A histidine sits partway along one of the target's helices, offering a binder both a flat ring to lean on and nitrogens for hydrogen bonds. The target is a rubrerythrin diiron-binding domain-containing protein from a Candidatus Melainabacteria bacterium, and the starting design was an 85-residue helical minibinder.

Target: MTSSKMERFPLNDKTYDLISIMHHKSKALAAYEGYLSDVQADTHLTQILVEIKHDELRHLEKLKAHLGRLLVENKAE

Starting binder: MSEERKEKIIRILDIAIRKAEEMESAEELIDLLAEVMKALGVEEAEEYRKGWKKEVEKTPPKVLGIFKEIIREIFKGAKEYAESQ

Predicted complex (target, then binder):
Amino acid sequence: MTSSKMERFPLNDKTYDLISIMHHKSKALAAYEGYLSDVQADTHLTQILVEIKHDELRHLEKLKAHLGRLLVENKAE
Amino acid sequence: MSEERKEKIIRILDIAIRKAEEMESAEELIDLLAEVMKALGVEEAEEYRKGWKKEVEKTPPKVLGIFKEIIREIFKGAKEYAESQ
Repeated sequence: MTSSKMERFPLNDKTYDLISIMHHKSKALAAYEGYLSDVQADTHLTQILVEIKHDELRHLEKLKAHLGRLLVENKAE
Repeated sequence: MSEERKEKIIRILDIAIRKAEEMESAEELIDLLAEVMKALGVEEAEEYRKGWKKEVEKTPPKVLGIFKEIIREIFKGAKEYAESQ
């Protein structure tokens, strides 16, 4: 979570927040192999988790693209 | 964006892409991202570097593997975006 109130909201908060969100999604993605193995006998739950994993991947791709734009556009965006 | 700035950005990102291919540690990749941010005019690069080095120490290797690849992909995506401008 946040590390300190003294470090709250540097001038480019959106870039730090974006990278933080991508790190959290990477943690979730790393865990999905184990989740899917644990539930594989329950086909309905497996389908739900596969859908969630695919949504995480799609969201991660959007975040990566936006961070790329932020780097190029010199913080104007 | 001016053609001169576009070409400068692309050159910086080309260098970053090549360096990122040779780096094996998350710390190296985080340092590289911070240096790219500085070169592109992002003033908070050092706060980013410090914050994320602390996070690396607390991050399992499997998660770091995914995060490292994300950083490499960010440089490539940024270059593609710059080329389209």

All structures and outcomes here were computed, not measured in an experiment.

That histidine is H23. The binder began with helix 3 against the target's Y16 and I19, and helix 4 running past H23 toward the target's V72. Each trial mutated the best binder so far, the incumbent, and was compared with it.

## Trial 1: Larger rings

Y48W/E73Y was expected to hurt. Binder Y48 had rested on target I19, while binder E73 formed a salt bridge with target K64, despite lying near target E61. The variant had no reliable placement, so added bulk and the lost charge both remained suspects.

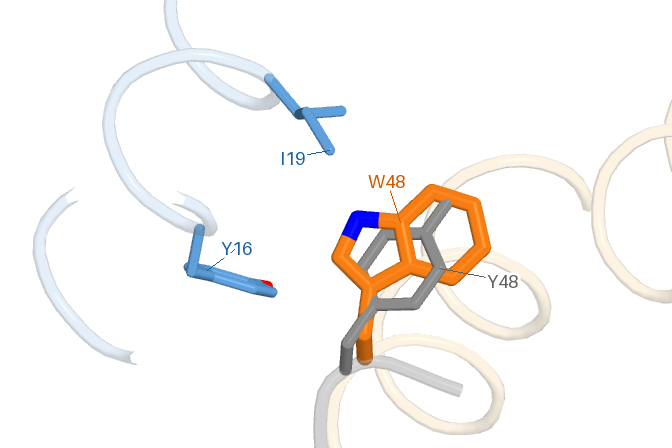
Y48W beside target Y16 and I19, with the old side chain gray, the new one orange and target residues blue. Dashes in these pictures mark polar contacts in a single prediction; the discussion ignores those that don't recur across predictions.

## Trial 2: Helices 3 and 4 and a loop

E44N/G51I/I66L/F67S was expected to make little difference, and the incumbent stayed. Binder L66 and S67 gave up packing around target S26 and H23, and loop residue 44 shifted from target N12 to L11. New contacts, including binder I51 on target Y16, may have compensated.

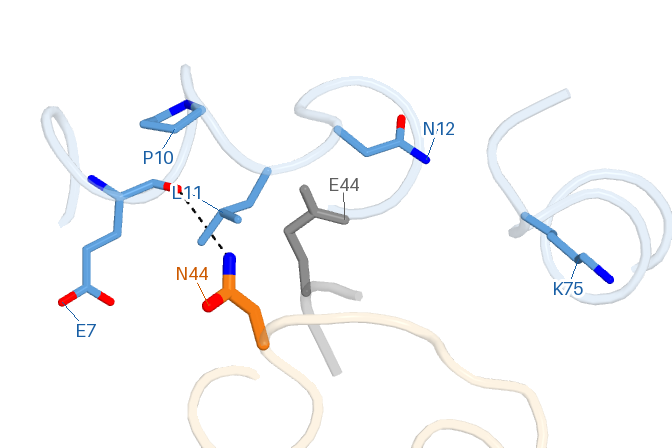
E44N near target P10, L11 and N12.

## Trial 3: Two leucines

L13G/L40Q was expected to hurt. Binder L40 had covered target L71, whereas binder L13 only grazed target V72. No dependable complex emerged. Glutamine may suit that greasy patch poorly, or glycine may have loosened helix 1.

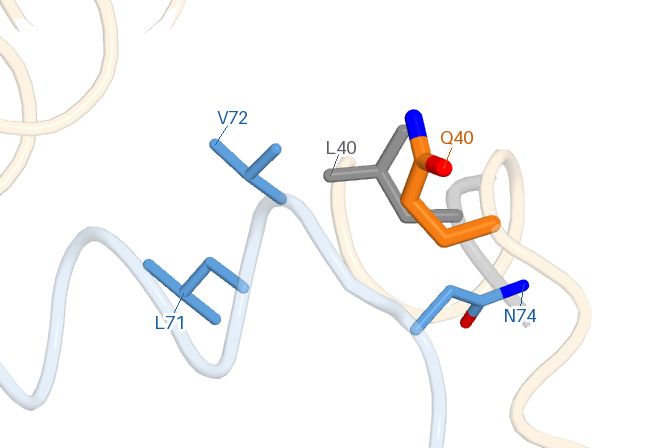
L40Q beside target L71, V72 and N74.

## Trial 4: Charges and a ring

R5K/E44D/W52Y/I66E left the outlook about level and was not kept. Binder Y52 hydrogen-bonded to the backbone of target T15 and Y16, but lacked the tryptophan's reach to S20 and H23. Binder K5 let go of target N74, and D44 scarcely met the target. Binder E66 still lay against target S26, L29 and A30, suggesting that spot can accept a charge.

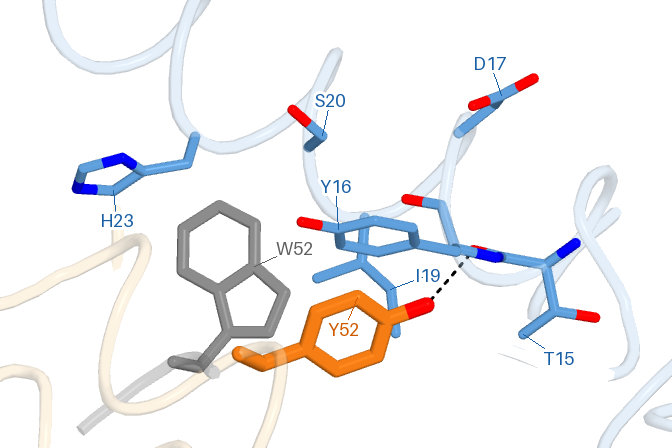
W52Y among target T15, Y16, I19, S20 and H23.

## Trial 5: Along helix 4

V63I/I66P/F67Q/Y81K was expected to hurt. The original residues had lined the target from I19 to A30 and from R69 to E73, and the variant could not be placed with confidence. Proline disrupts helices, but removing two aromatic rings could also have mattered.

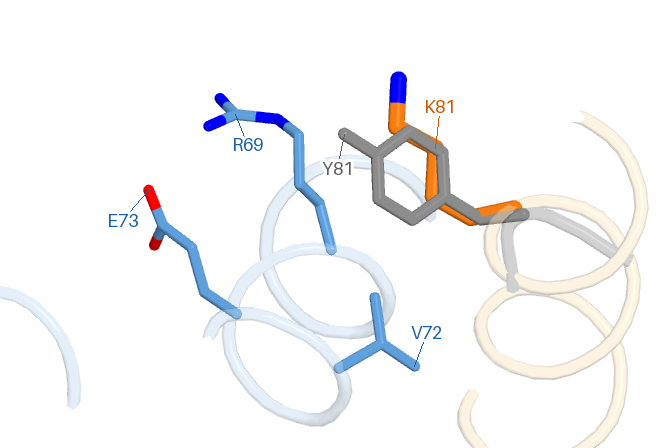
Y81K beside target R69, V72 and E73.

## Trial 6: A hydroxyl and two methyls

Y48F/V63A was expected to help, and became the incumbent. Without its hydroxyl, the binder's ring at 48 touched target T15 and Y16 as well as I19. Binder A63 kept target K27 but left S26, while binder L33 reached target I19 and binder I70 reached target M22. The trimming may have let the helices settle closer.

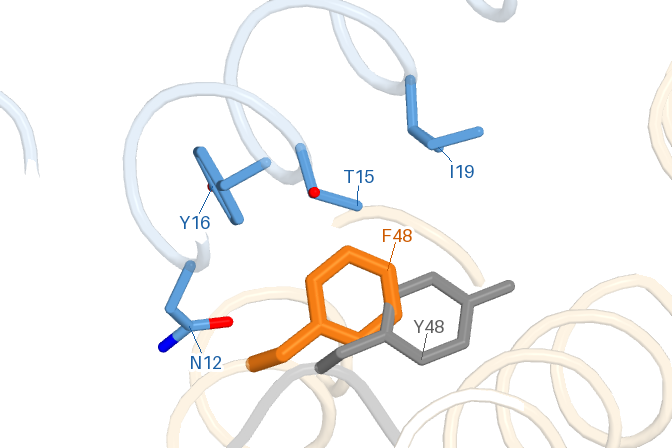
Y48F among target N12, T15, Y16 and I19.

## Trial 7: An amide and an indole

The pair E44Q/I74W was expected to hurt. Binder W74 reached target I19 and L71 and hydrogen-bonded to the backbone of L67, while binder Q44 moved to target P10 and L11. Binder F48, however, lost target T15 and Y16, and binder L33 lost I19. The large indole may have displaced neighboring packing.

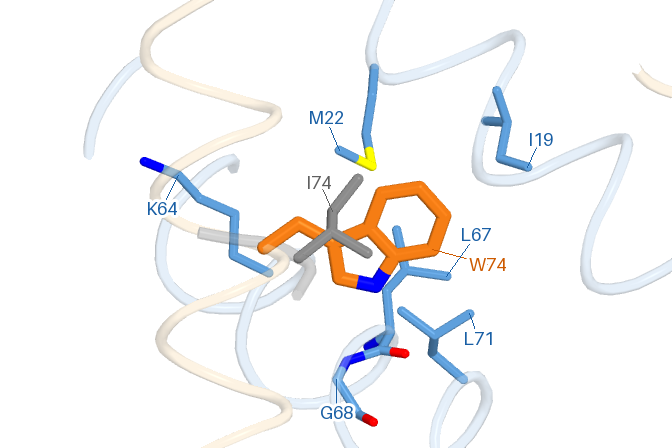
I74W among target I19, M22, L67 and L71.

## Trial 8: Both loops and helix 4

E44Q/T59S/I66L/A78V was expected to hurt badly, and yielded no trustworthy arrangement. Binder T59 had hydrogen-bonded to target H23, and binder A78 had sat against target G68. A glycine lets a neighboring helix approach closely, so valine may have been too large, though the other mutations could have contributed.

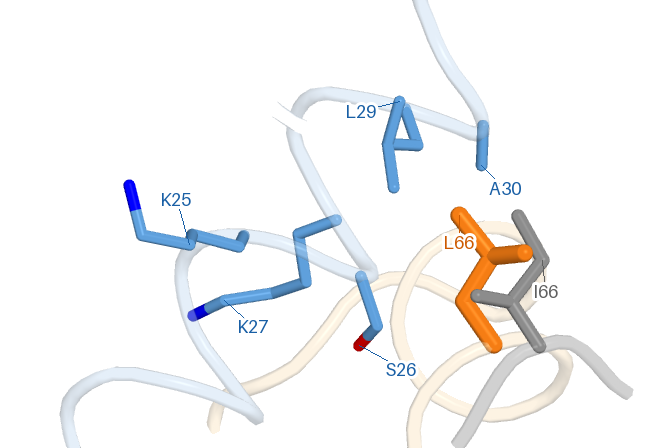
I66L near target S26, L29 and A30, with the variant overlaid on the earlier design's pose.

## Trial 9: The end of helix 4

A78V/Y81F was also expected to hurt severely. Binder Y81 had lain across target R69, V72 and E73, making a hydrogen bond to E73 that phenylalanine cannot form. The variant's position was uncertain, and valine opposite target G68 was again a plausible cause.

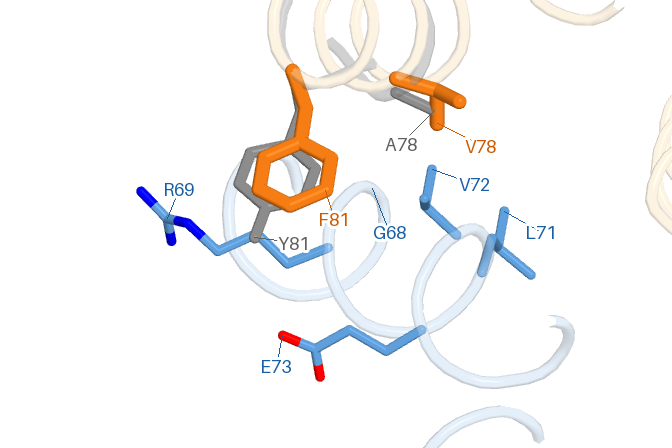
Y81F and A78V beside target G68, R69, V72 and E73.

## Trial 10: The middle of helix 4

F67E/I70V was expected to hurt. Binder E67 gained a hydrogen bond to target H23 but lost the ring's contact with I19, and the shorter V70 no longer reached target M22. The polar gain apparently did not repay the lost hydrophobic cover.

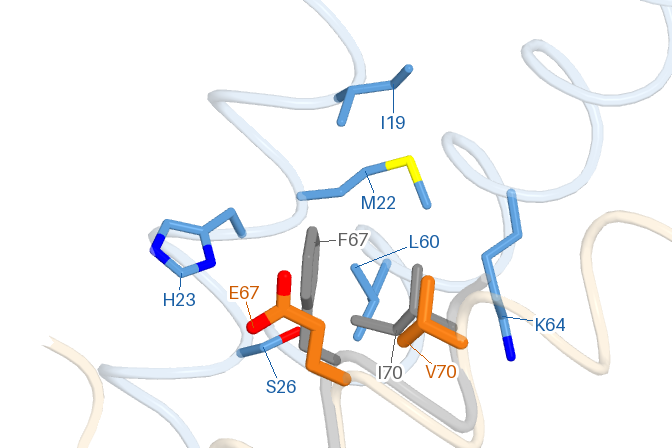
I70V and F67E near target I19, M22, H23, L60 and K64.

## Trial 11: A proline and an isoleucine

With P60D/I70Y, the changes were expected to hurt. Binder P60 had touched target K27 from a loop, and binder I70 had fitted among target M22, L60 and K64. No credible complex was predicted. Tyrosine may have crowded that space, or the loop may have missed proline's rigidity.

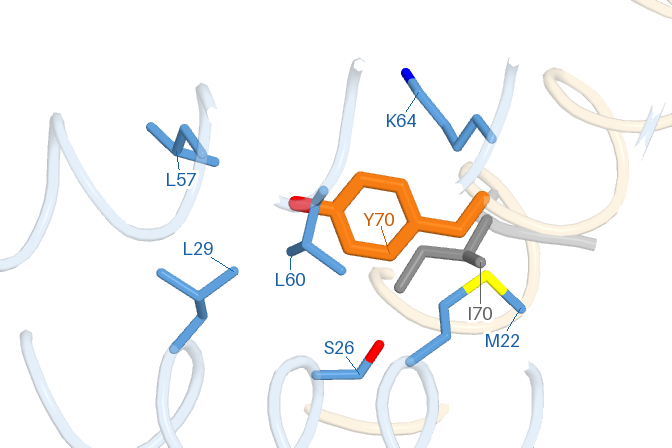
I70Y among target M22, L60 and K64.

## Trial 12: Across the interface

E44D/W52Y/A63D/Y81L was expected to hurt greatly, leaving no convincing placement. The first two mutations had been tolerated in trial 4, although in another background. Suspicion therefore fell on aspartate in the close approach to target K27, and on leucine, which cannot hydrogen-bond to target E73.

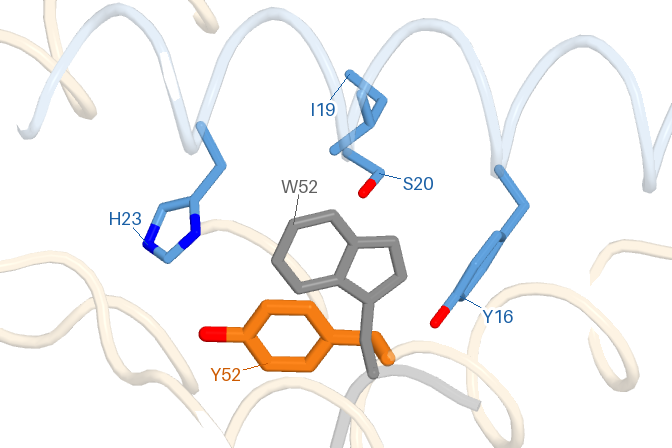
W52Y near target Y16, I19, S20 and H23, with the variant overlaid on the earlier design's pose.

## Trial 13: Smaller side chains

E44G/F48I/I70T/I74T was expected to help, and all four were carried forward. Binder G44 left target N12, while I48 held target Y16 and I19. Binder T70 kept target M22 and K64, T74 kept target L67, and binder V42 newly met target L71. The mutated residues each touched less than before, so their contacts did not explain the gain.

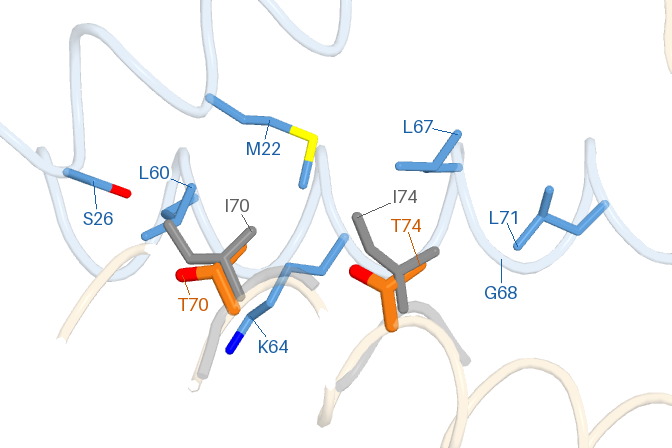
I74T and I70T facing target M22, L60, K64 and L67.

## Trial 14: Leucine and arginine

F67L/T70R was expected to hurt substantially. Binder L67 retained target H23 but lost I19 and M22. Binder R70 also lost M22 and brought positive charge close to target K64. Repulsion and thinner packing probably combined.

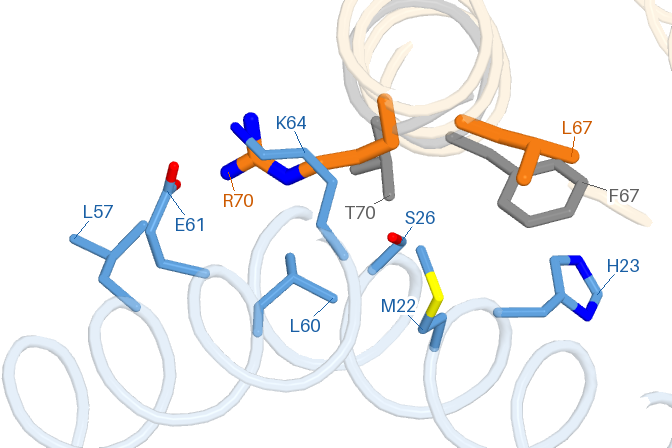
T70R and F67L near target M22, H23 and K64.

## Trial 15: Two alanines

A63K/A78G was expected to hurt considerably. Binder K63 moved from target K27 to A30, which binder I66 no longer touched. Binder G78 only brushed target G68 and V72. Lysine may have been too long, while glycine removed a packing methyl and may have weakened the helix.

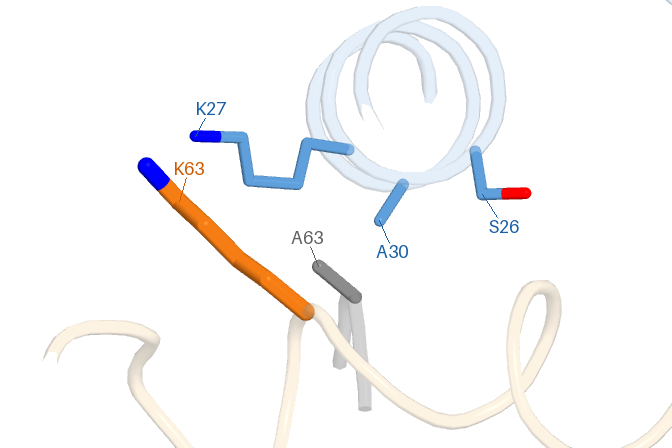
A63K beside target S26, K27 and A30.

## Trial 16: Helices 1 and 3

K8R/W52L was expected to help, and became the incumbent. Binder residue 8 made no consistent target contact in either form. Binder L52 kept target I19 but released Y16 and H23, and binder V56 moved onto H23. The smaller residue may have let helix 3 sit more comfortably, though an indirect effect of R8 remained possible.

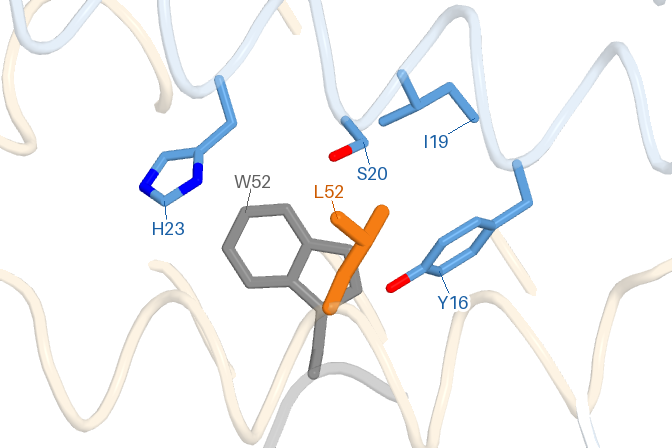
W52L near target Y16, I19, S20 and H23.

## Trial 17: Alanine and methionine

L33A/I66M was expected to hurt heavily. Binder M66 touched target S26 and L29 just as isoleucine had, but A33 no longer bridged target I19 and L71. Binder F67 also lost target I19 and M22, and binder V56 lost H23. The missing leucine seemed the likelier cause, perhaps because it supported nearby packing.

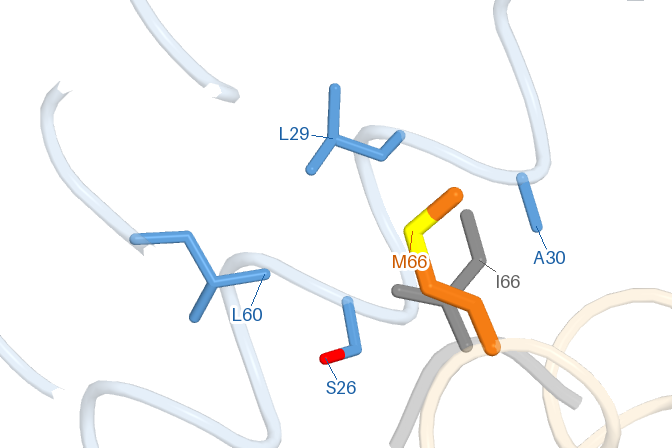
I66M beside target S26, L29 and A30.

## Trial 18: Two acidic residues

D31N/E43K was expected to help, and both mutations were kept. Binder residue 31 stayed clear of the target, while K43 met target E77, an acid that plausibly suits lysine. Hydrogen bonds to target N74 from binder R5 and G41 disappeared. Others formed, from the backbone of binder G51 to target Y16 and from binder E55 to target S20 and H24.

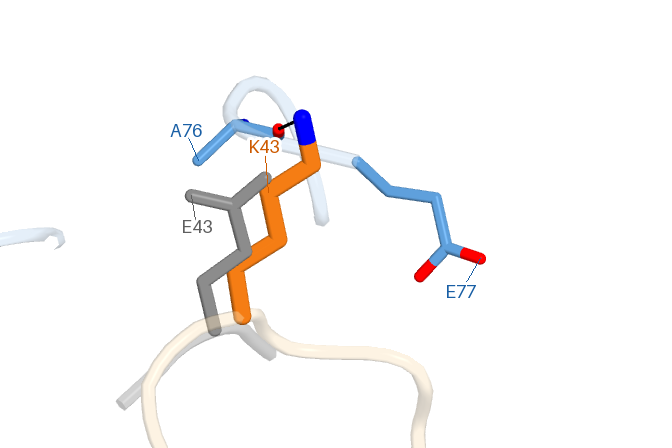
E43K beside target A76 and E77.

## The resulting design

The best design overall came from trial 18 and carried K8R/D31N/E43K/E44G/Y48I/W52L/V63A/I70T/I74T. It had a confidently modelled interface and was predicted to be far better than the start.

Final binder: MSEERKERIIRILDIAIRKAEEMESAEELINLLAEVMKALGVKGAEEIRKGLKKEVEKTPPKALGIFKETIRETFKGAKEYAESQ

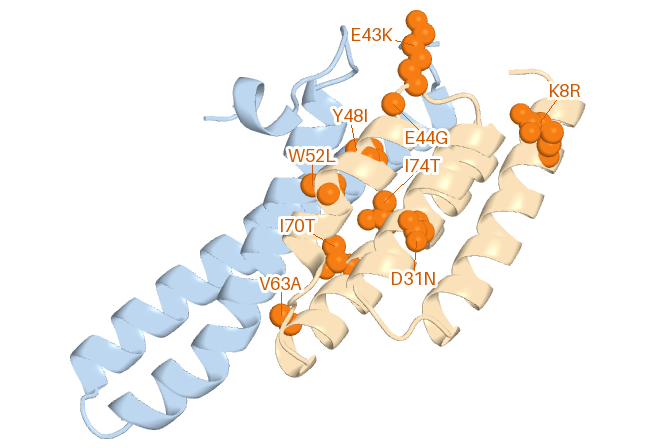
The final complex, with the target pale blue, the binder pale orange and side chains that differ from the start as orange spheres.

Since mutations always came in groups, no preference was isolated. Taken together, the predictions favored medium-sized hydrophobic residues over the target's Y16, I19 and L71, supplied by binder L33, L40, I48 and L52. Around target H23 they favored phenylalanine at binder 67 and a hydrogen bond from T59, with binder E55 serving target S20 and H24.

Along helix 4 they favored compact side chains: alanine at 63 against target K27, threonines at 70 and 74 against target K64 and L67, and alanine at 78 against target G68. At the far end they favored keeping binder Y81 to pack on target V72 and hydrogen-bond to E73, with lysine at binder 43 near target E77. Binder positions 44 and 66 appeared more forgiving.

The predictions argued against large rings at binder 70 or 74, charges at 63, a positive residue facing target K64, shrinking L33, and replacing A78 or Y81.